# Reading a nanobody interface on a mixed-charge helical target

Some protein surfaces offer a binder one easy handle, such as a greasy pocket or a strongly charged patch. This one offers a patchwork. Arginines sit close to a glutamate, small alanines and isoleucines lie between them, and the neighbouring loops expose polar backbone. A binder must bury greasy side chains without stranding a charge, and place its own charges opposite the right partners.

The target is adenosylmethionine-8-amino-7-oxononanoate aminotransferase, possibly one domain of it: MGKSCVVSQIDETDRRLIAAIQKAGRATNAELGAMAGVSPSSCHRRIARLEAIGVIQGYAGVIDRRAVGLAATVFVEITLSTQADDVLDAFEREVARIPEVLECHLMAGTADFLLKVVAADTDDFARIHRANLARLPGVAQMQSSFALRSVRESLAVPL

The binder is a nanobody, numbered sequentially along the chain shown, so its numbers may differ from standard antibody schemes. The starting design is: QVQLVESGGGSVQAGGSLRLSCAASGNLSGLFLMGWFRQGPGKEREGVASIDVDNGDAYYTDSVKGRFTISQDNAKNTIYLQMNSLKPEDTAMYFCAGYFDTEDSIYYEDIDKYWGRGTQVTVSS

Computed backbone of the complex, before any changes:
């Protein structure tokens, strides 16, 4: 019978490594280990374990959306016609196929969703809205709010 | 040459149980962690459970805690996943992974690991 692991699977050294990874671009085990106070071998083993248990979900480059022509961020509130499970499942499946939708959240209290959508500009958003969002199953109402500017966006989680 | 061979997959009704096995063979020098990953339809591959092969410490993702148990044999080249109280959401291809501590690992994200071919688990309502 194996040991049952709880929330404390992450010790203080693991937390320092995670913090370092969120700030480091490309780093060696020696560099990260020095930042967290462990040997390169211990760093390597710890990172492998953190990946295996899903604490580290992956590694990605952080891209300036304006530099690639996606200057508009639009938040879309969606109200569905019904909260039936089959409608929710269908909506969730179809919204996941829209690459311009960066986030989709089921909101508390009702089966309403909040989407974060990126587009080149308002004309491009209008195209995305017409071609994709308006065709999502179960949509009764949509309300779009354009972000005037992004004050803070962080991929890093506080530790 | 490292090989990981999964077995024990199959179909079961919700609430049922299955036990997966993963046998590691070949040059196992440096093997320090073995574990299970799964990939459901239209989803990304996610970790499920892992075990430190040296000391037996087991680790679980939140979605399976209390339902799944990972263990290893005395020779420490075979791991098992006992899956109880199965739900339709557990339907996935389950992959075994082995992690090796080799001298060639320079960058933190360059982890030397091997995958099995996977075994299908299907949980019906």
């Amino acid at each position: 019978m194996g040991k049952s692991c709880v929330v404390s699977q992450i010790d203080e050294t693991d937390r320092r490594l995670i913090a370092a990874i969120q700030k480091a671009g490309r780093a060696t085990n020696a560099e990260l280990g020095a930042m967290a106070g462990v040997s390169p071998s211990s760093c390597h083993r710890r990172i492998a374990r953190l990946e295996a248990i899903g604490v580290i979900q992956g590694y990605a480059g952080v891209i300036d959306r304006r530099a690639v022509g996606l200057a508009a961020t639009v938040f879309v509130e969606i109200t569905l016609s019904t909260q039936a499970d089959d409608v929710l499942d269908a909506f969730e499946r179809e919204v996941a196929r829209i690459p311009e939708v960066l986030e989709c959240h089921l909101m508390a209290g009702t089966a309403d969703f909040l989407l974060k959508v990126v587009a080149a500009d308002t004309d491009d958003f209008a195209r995305i809205h017409r071609a994709n969002l308006a065709r999502l199953p179960g949509v009764a109402q949509m309300q779009s709010s354009f972000a005037l500017r992004s004050v803070r966006e962080s991929l890093a989680v506080p530790l | 040459q490292v090989q990981l061979v999964e077995s024990g997959g199959g179909s079961v009704q919700a609430g049922g149980s299955l036990r997966l096995s993963c046998a590691a063979s070949g040059n196992l020098s440096g093997l320090f962690l073995m574990g299970w990953f799964r990939q459901g339809p239209g989803k990304e591959r996610e970790g499920v459970a892992s075990i430190d092969v040296d000391n037996g410490d087991a680790y679980y993702t939140d979605s399976v805690k209390g339902r799944f148990t990972i263990s290893q044999d005395n020779a420490k080249n075979t791991i098992y996943l006992q899956m109880n109280s199965l739900k339709p959401e557990d339907t996935a291809m389950y992959f075994c992974a082995g992690y090796f501590d080799t001298e060639d690992s320079i960058y933190y994200e360059d982890i030397d690991k091997y995958w099995g071919r996977g075994t299908q688990v299907t949980v019906s309502s």

The site spans target helices carrying I21, L32, H44, R45, A48, R49, E51 and I53, and loops carrying Q9, R26 and T28. Every pose and every shift in binding below is a structure prediction model's estimate, not a laboratory measurement. At the outset the model cannot settle how the starting design docks, so its contacts are unknown. Each trial alters the working design, which changes only when an edit is predicted to improve it.

## CDR1, CDR2 and the CDR3 loop

Does F32N/A58G sacrifice binding strength? F32 is an aromatic residue in CDR1, and A58 is a small one in CDR2. Neither has a reliable contact to report.

Prediction: Yes, strength is sacrificed, and the working design stays as it was. N32 is smaller and polar, so a loss of greasy surface may contribute, but without a dependable pose this is only a guess. G58 changes at the same time, so the cost can't be assigned.

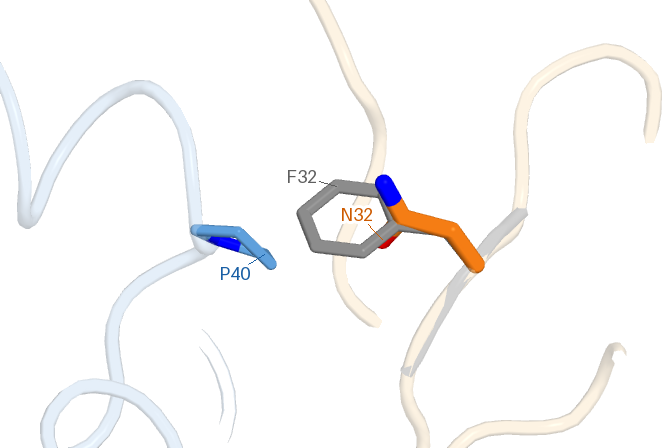
F32N, with the old side chain in gray, the new one in orange and the target's P40 in blue. Throughout, dashed lines are the polar contacts of just the one model drawn; the text goes by what most predictions agree on, which may be fewer bonds.

What is D101S/Y107F likely to do to binding? Both positions are in CDR3. D101S removes a negative charge, while Y107F removes only a hydroxyl from an aromatic ring. The contacts of both old residues are unresolved.

Prediction: Likely diminish it, so the edit is dropped. The pose remains uncertain, and nothing yet shows which change matters.

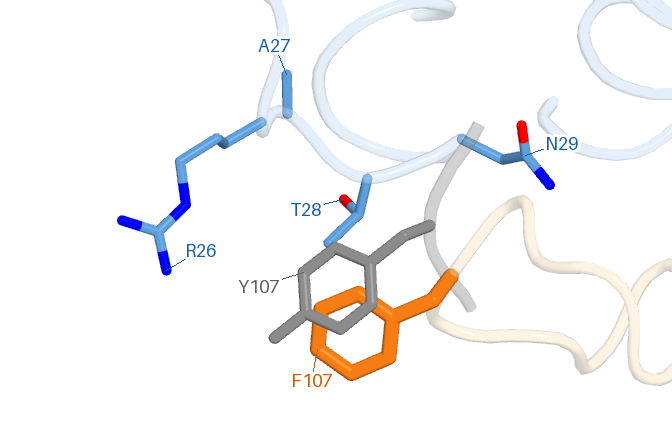
Y107F, near the target's R26, A27, T28 and N29.

Is S105P/Y107F expected to increase the binder's affinity for the target? Y107F returns, now beside a proline that stiffens the CDR3 backbone at 105. Again, no contacts can be trusted beforehand.

Prediction: No; no real change is expected, and the working design stands. Y107F is tolerated in this pairing, which casts some suspicion on D101S in the previous trial without proving it.

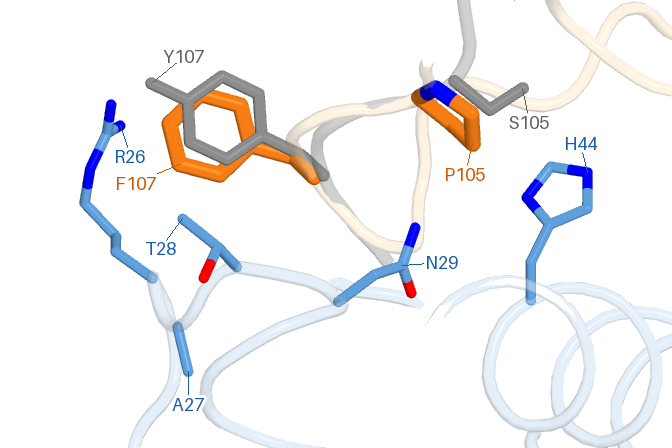
S105P and Y107F, near the target's R26, A27, T28, N29 and H44.

## The CDR2 edge and the middle of CDR3

Does L33V/Y59I sacrifice binding strength? L33V slightly trims a greasy CDR1 side chain. Y59I, at the edge of CDR2, swaps an aromatic ring for a branched greasy chain. What L33 and Y59 touch is still unclear.

Prediction: Yes, strength is sacrificed, and the edit goes no further. Both new residues remain greasy, so polarity alone is a poor explanation, and there are no contacts to supply a better one.

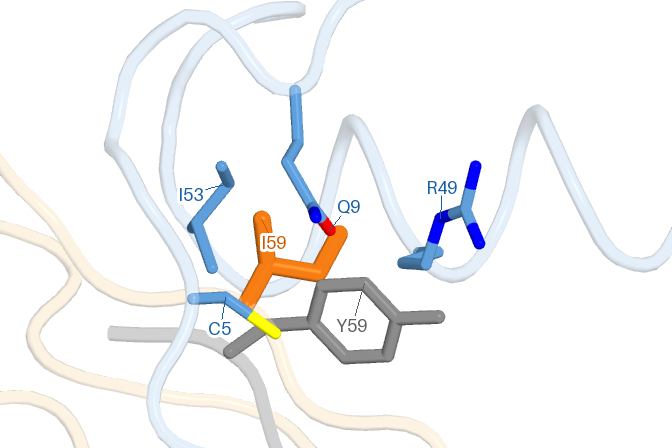
Y59I, near the target's C5, Q9, R49 and I53.

What is Y99K/F100Y likely to do to binding? These neighbours sit early in CDR3. The first edit replaces an aromatic ring with a flexible positive chain, and the second adds a hydroxyl to one. Neither old residue has a settled partner.

Prediction: Likely diminish it, leaving the working design unchanged. Losing the ring at 99 is the more drastic change chemically, but the trial doesn't separate the two.

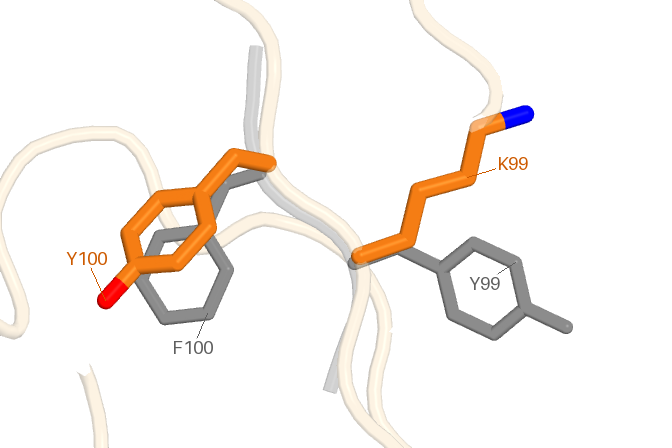
Y99K and F100Y, with the old binder laid onto the new pose and no target residue close enough to draw.

Is D54R/D101Y expected to increase affinity? D54R reverses a charge in CDR2, and D101Y trades a CDR3 charge for an aromatic ring. The old contacts are unresolved here too.

Prediction: No; a decrease is expected, and the edit is set aside. This is the second pairing to remove the acid at 101 and lose predicted strength, a pattern worth watching rather than a conclusion.

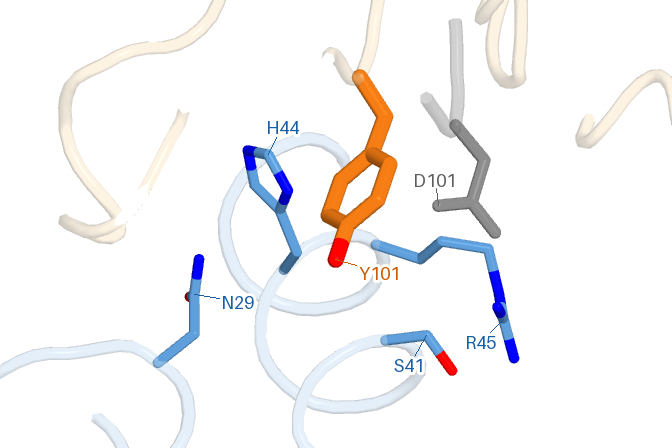
D101Y, near the target's N29, S41, H44 and R45.

Does I106R/Y107G sacrifice binding strength? In CDR3, a greasy side chain becomes a long positive one, and the neighbouring tyrosine is cut back to glycine. The model gives neither old residue a firm contact.

Prediction: Yes, strength is sacrificed, so the working design is kept. Y107G removes a whole aromatic side chain and adds backbone freedom, which may hurt, but I106R could be equally responsible.

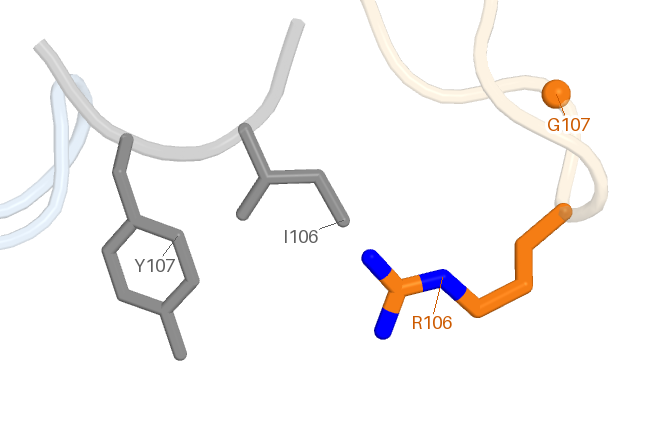
I106R and Y107G, with the old binder laid onto the new pose and no target residue close enough to draw.

## Position 59 in CDR2

What is Y59G, made alone, likely to do to binding? It strips the CDR2 edge of its aromatic side chain. The contacts of Y59 are as uncertain as the rest of the starting pose.

Prediction: Likely enhance it, by a large margin. Y59G is carried forward, and the model now commits to a pose. G59 itself only grazes the target's Q9 and I53, so the gain doesn't come from new grip at this position. More likely, removing the bulk lets the rest of the binder settle.

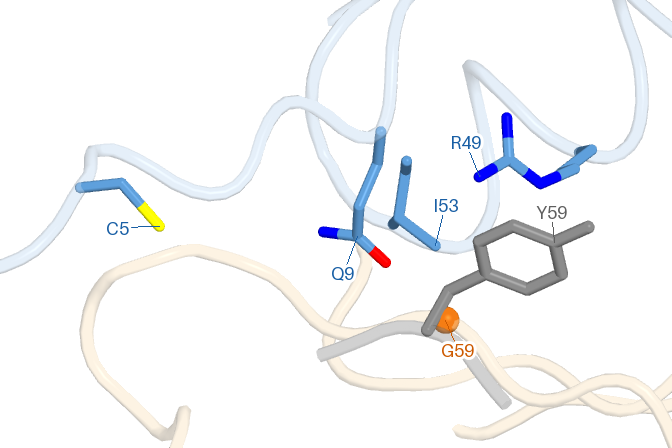
Y59G, near the target's C5, Q9, R49 and I53.

## CDR3 against the helix

Is D101L expected to increase affinity? With a pose in hand, D101 can be seen forming a salt bridge with the target's R45. Leucine is similar in size but has no charge.

Prediction: No; a large decrease is expected, and D101 stays. L101 makes only slight contact with H44 and R45, and F32 loses its packing on H44. The likely reason is the lost charge pairing, and here no second edit clouds the result.

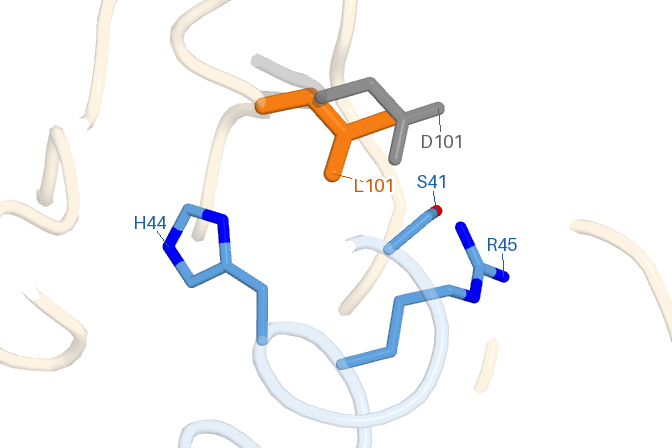
D101L, near the target's S41, H44 and R45.

Does A58V/Y99H sacrifice binding strength? A58 lightly touches the target's Q9. Y99 does more, packing on A48 and hydrogen-bonding to E51.

Prediction: Yes, strength is sacrificed heavily, and both edits are dropped. V58 still just brushes Q9. H99 keeps the packing on A48 but loses the hydrogen bond to E51, a plausible source of the damage, though A58V is not cleared.

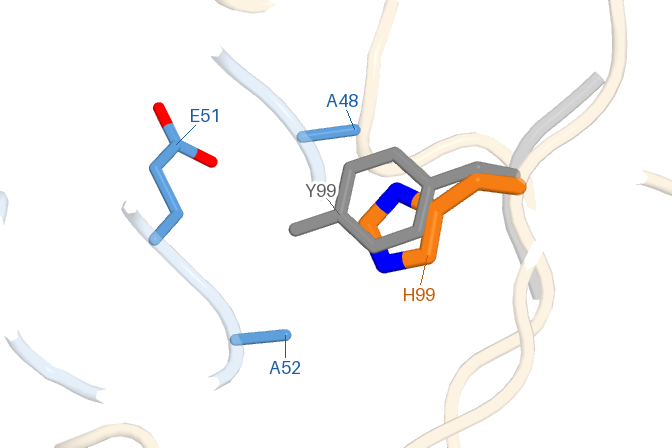
Y99H, near the target's A48, E51 and A52.

## Around CDR2 and CDR1

What is G59Y/T102S likely to do to binding? This puts the tyrosine back at 59 and trims a methyl group from T102, which lightly touches the target's H44. G59 has only its faint contacts with Q9 and I53.

Prediction: Likely diminish it, and by a lot, so G59 remains. Y59 packs on Q9, R49 and I53, yet the pose shifts: F37 no longer packs on E51, and V48 loses its backbone hydrogen bond with A52. The bulky ring probably wins local contact at the expense of the wider fit.

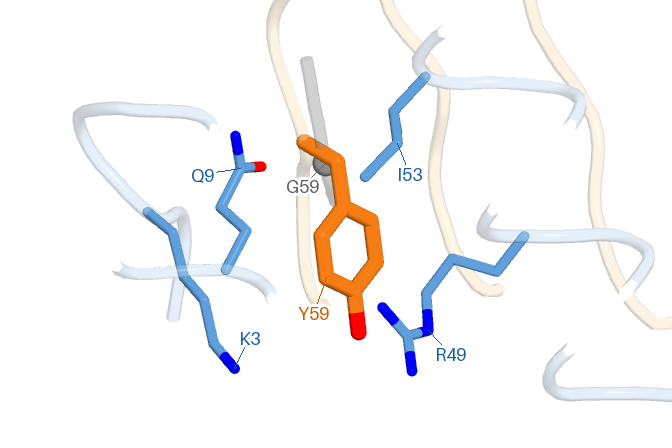
G59Y, near the target's K3, Q9, R49 and I53.

Is F32Y/D101M expected to increase affinity? F32 packs on H44, R45 and A48, while D101 holds its salt bridge with R45.

Prediction: No; a large decrease is expected, and neither edit is kept. Y32 retains all of that packing and even gains a hydrogen bond to H44. M101 packs on S41, H44 and R45 but cannot replace the salt bridge. As with D101L, the missing charge is the likelier culprit, even though the binder's D52 now pairs with R45.

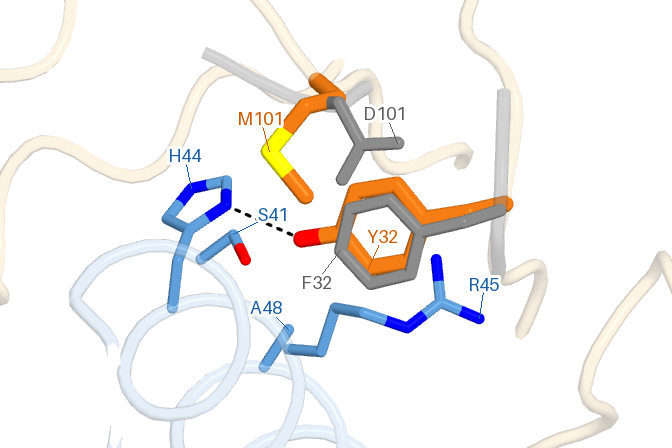
F32Y and D101M, near the target's S41, H44, R45 and A48.

Does L33D/G59A sacrifice binding strength? L33 packs on the target's A48, and G59 still makes its faint contacts. One edit puts a negative charge where a greasy side chain sat; the other adds a single methyl group.

Prediction: Yes, strength is sacrificed severely, and the model loses its confident pose. The working design is unchanged. A charge facing the nonpolar A48 is a reasonable suspect, but G59A is untested on its own.

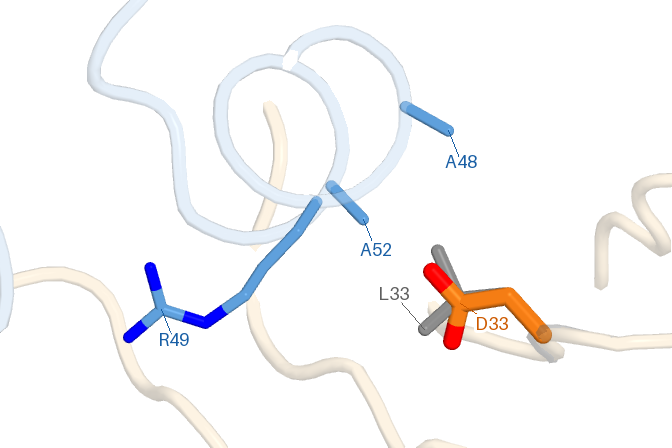
L33D, laid onto the earlier design's pose near the target's A48, R49 and A52.

What is F32E/S50F likely to do to binding? F32 packs on H44, R45 and A48. S50, in CDR2, sits lightly against R49, A52 and I53.

Prediction: Likely diminish it, again by a large margin and with no dependable pose, so both edits are rejected. E32 gives up the aromatic surface, while F50 forces a large ring into a spot that held a small residue. Either could be at fault.

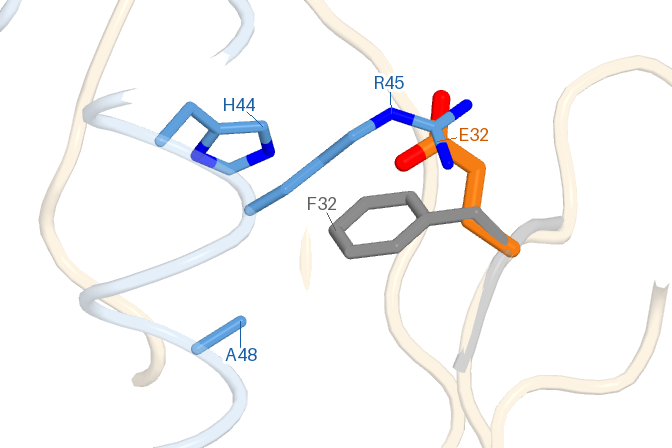
F32E, laid onto the earlier design's pose near the target's H44, R45 and A48.

## The later stretch of CDR3, and CDR1 again

Is D104P/I111T expected to increase affinity? Neither D104 nor I111 has a steady contact with the target, so little is at risk.

Prediction: Yes, an increase is expected, and both edits join the working design. P104 now packs on H44, while T111 packs on E51 and hydrogen-bonds to it. A polar threonine suits a glutamate better than isoleucine does, which may explain part of the gain; the share due to D104P is unknown.

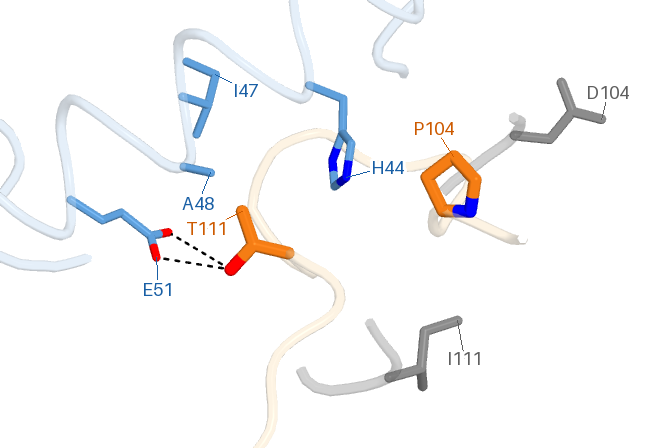
D104P and I111T, near the target's H44, I47, A48 and E51.

Does F32E/T111D sacrifice binding strength? F32 still packs on H44, R45 and A48, and T111 has its new contacts with E51.

Prediction: Yes, strength is sacrificed by a wide margin, and the working design holds. The binder adopts a different pose, in which E32 packs on P40 and hydrogen-bonds to S41, while D111 has no steady partner. An acid at 111 would face the like charge of E51, a likely problem, but the loss of F32's ring may matter as much.

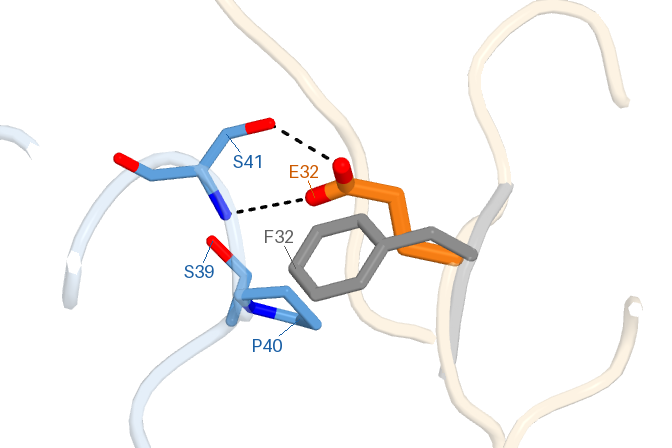
F32E, with the old binder laid onto the new pose near the target's S39, P40 and S41.

What is S105D/I106K likely to do to binding? The backbone of S105 hydrogen-bonds to the target's N29. I106 packs on T28 and also bonds to N29 through its backbone.

Prediction: Likely enhance it, and both edits are carried forward. D105 only skims T28. K106 gives up the packing on T28 but keeps its backbone hold on N29. Elsewhere, Y99 now packs on E51 and T102 on H44, while P104 loses its packing on H44. These mixed changes don't clearly explain the gain.

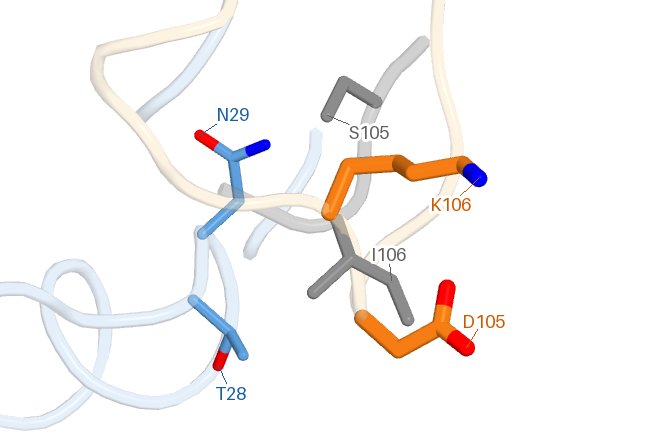
S105D and I106K, near the target's T28 and N29.

The best design overall therefore carries Y59G, D104P, I111T, S105D and I106K, and is predicted to bind far better than the start: QVQLVESGGGSVQAGGSLRLSCAASGNLSGLFLMGWFRQGPGKEREGVASIDVDNGDAGYTDSVKGRFTISQDNAKNTIYLQMNSLKPEDTAMYFCAGYFDTEPDKYYEDTDKYWGRGTQVTVSS

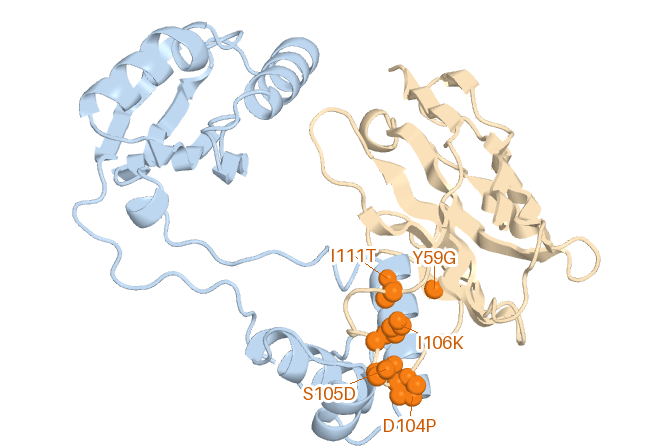
The whole final complex, with the target in pale blue, the binder in pale orange and the side chains that differ from the start as orange spheres.

## What this target wants from a binder

The predictions favor an acid at binder position 101, opposite the target's R45. Serine, tyrosine, leucine and methionine all lose there, and leucine does so alone. In the final model, E109 and D110 pair with R26 in the same spirit.

They also favor an aromatic at 32 against H44, R45 and A48, and a greasy residue at 33 against A48 and R49. Every replacement tried at these positions loses, though always alongside another edit. Y108 adds greasy contact with I21, L32 and I47.

Around E51, the favored partners are polar or positive: Y99, T111 and K113. An acid at 111 looks risky. Near N29, the backbone of P104 and K106 does the holding, so loop shape may matter as much as side chains.

Finally, keep position 59 minimal. Glycine is the clearest single gain, and restoring tyrosine, even with more contacts, goes with a large predicted loss. More touching is not always better binding.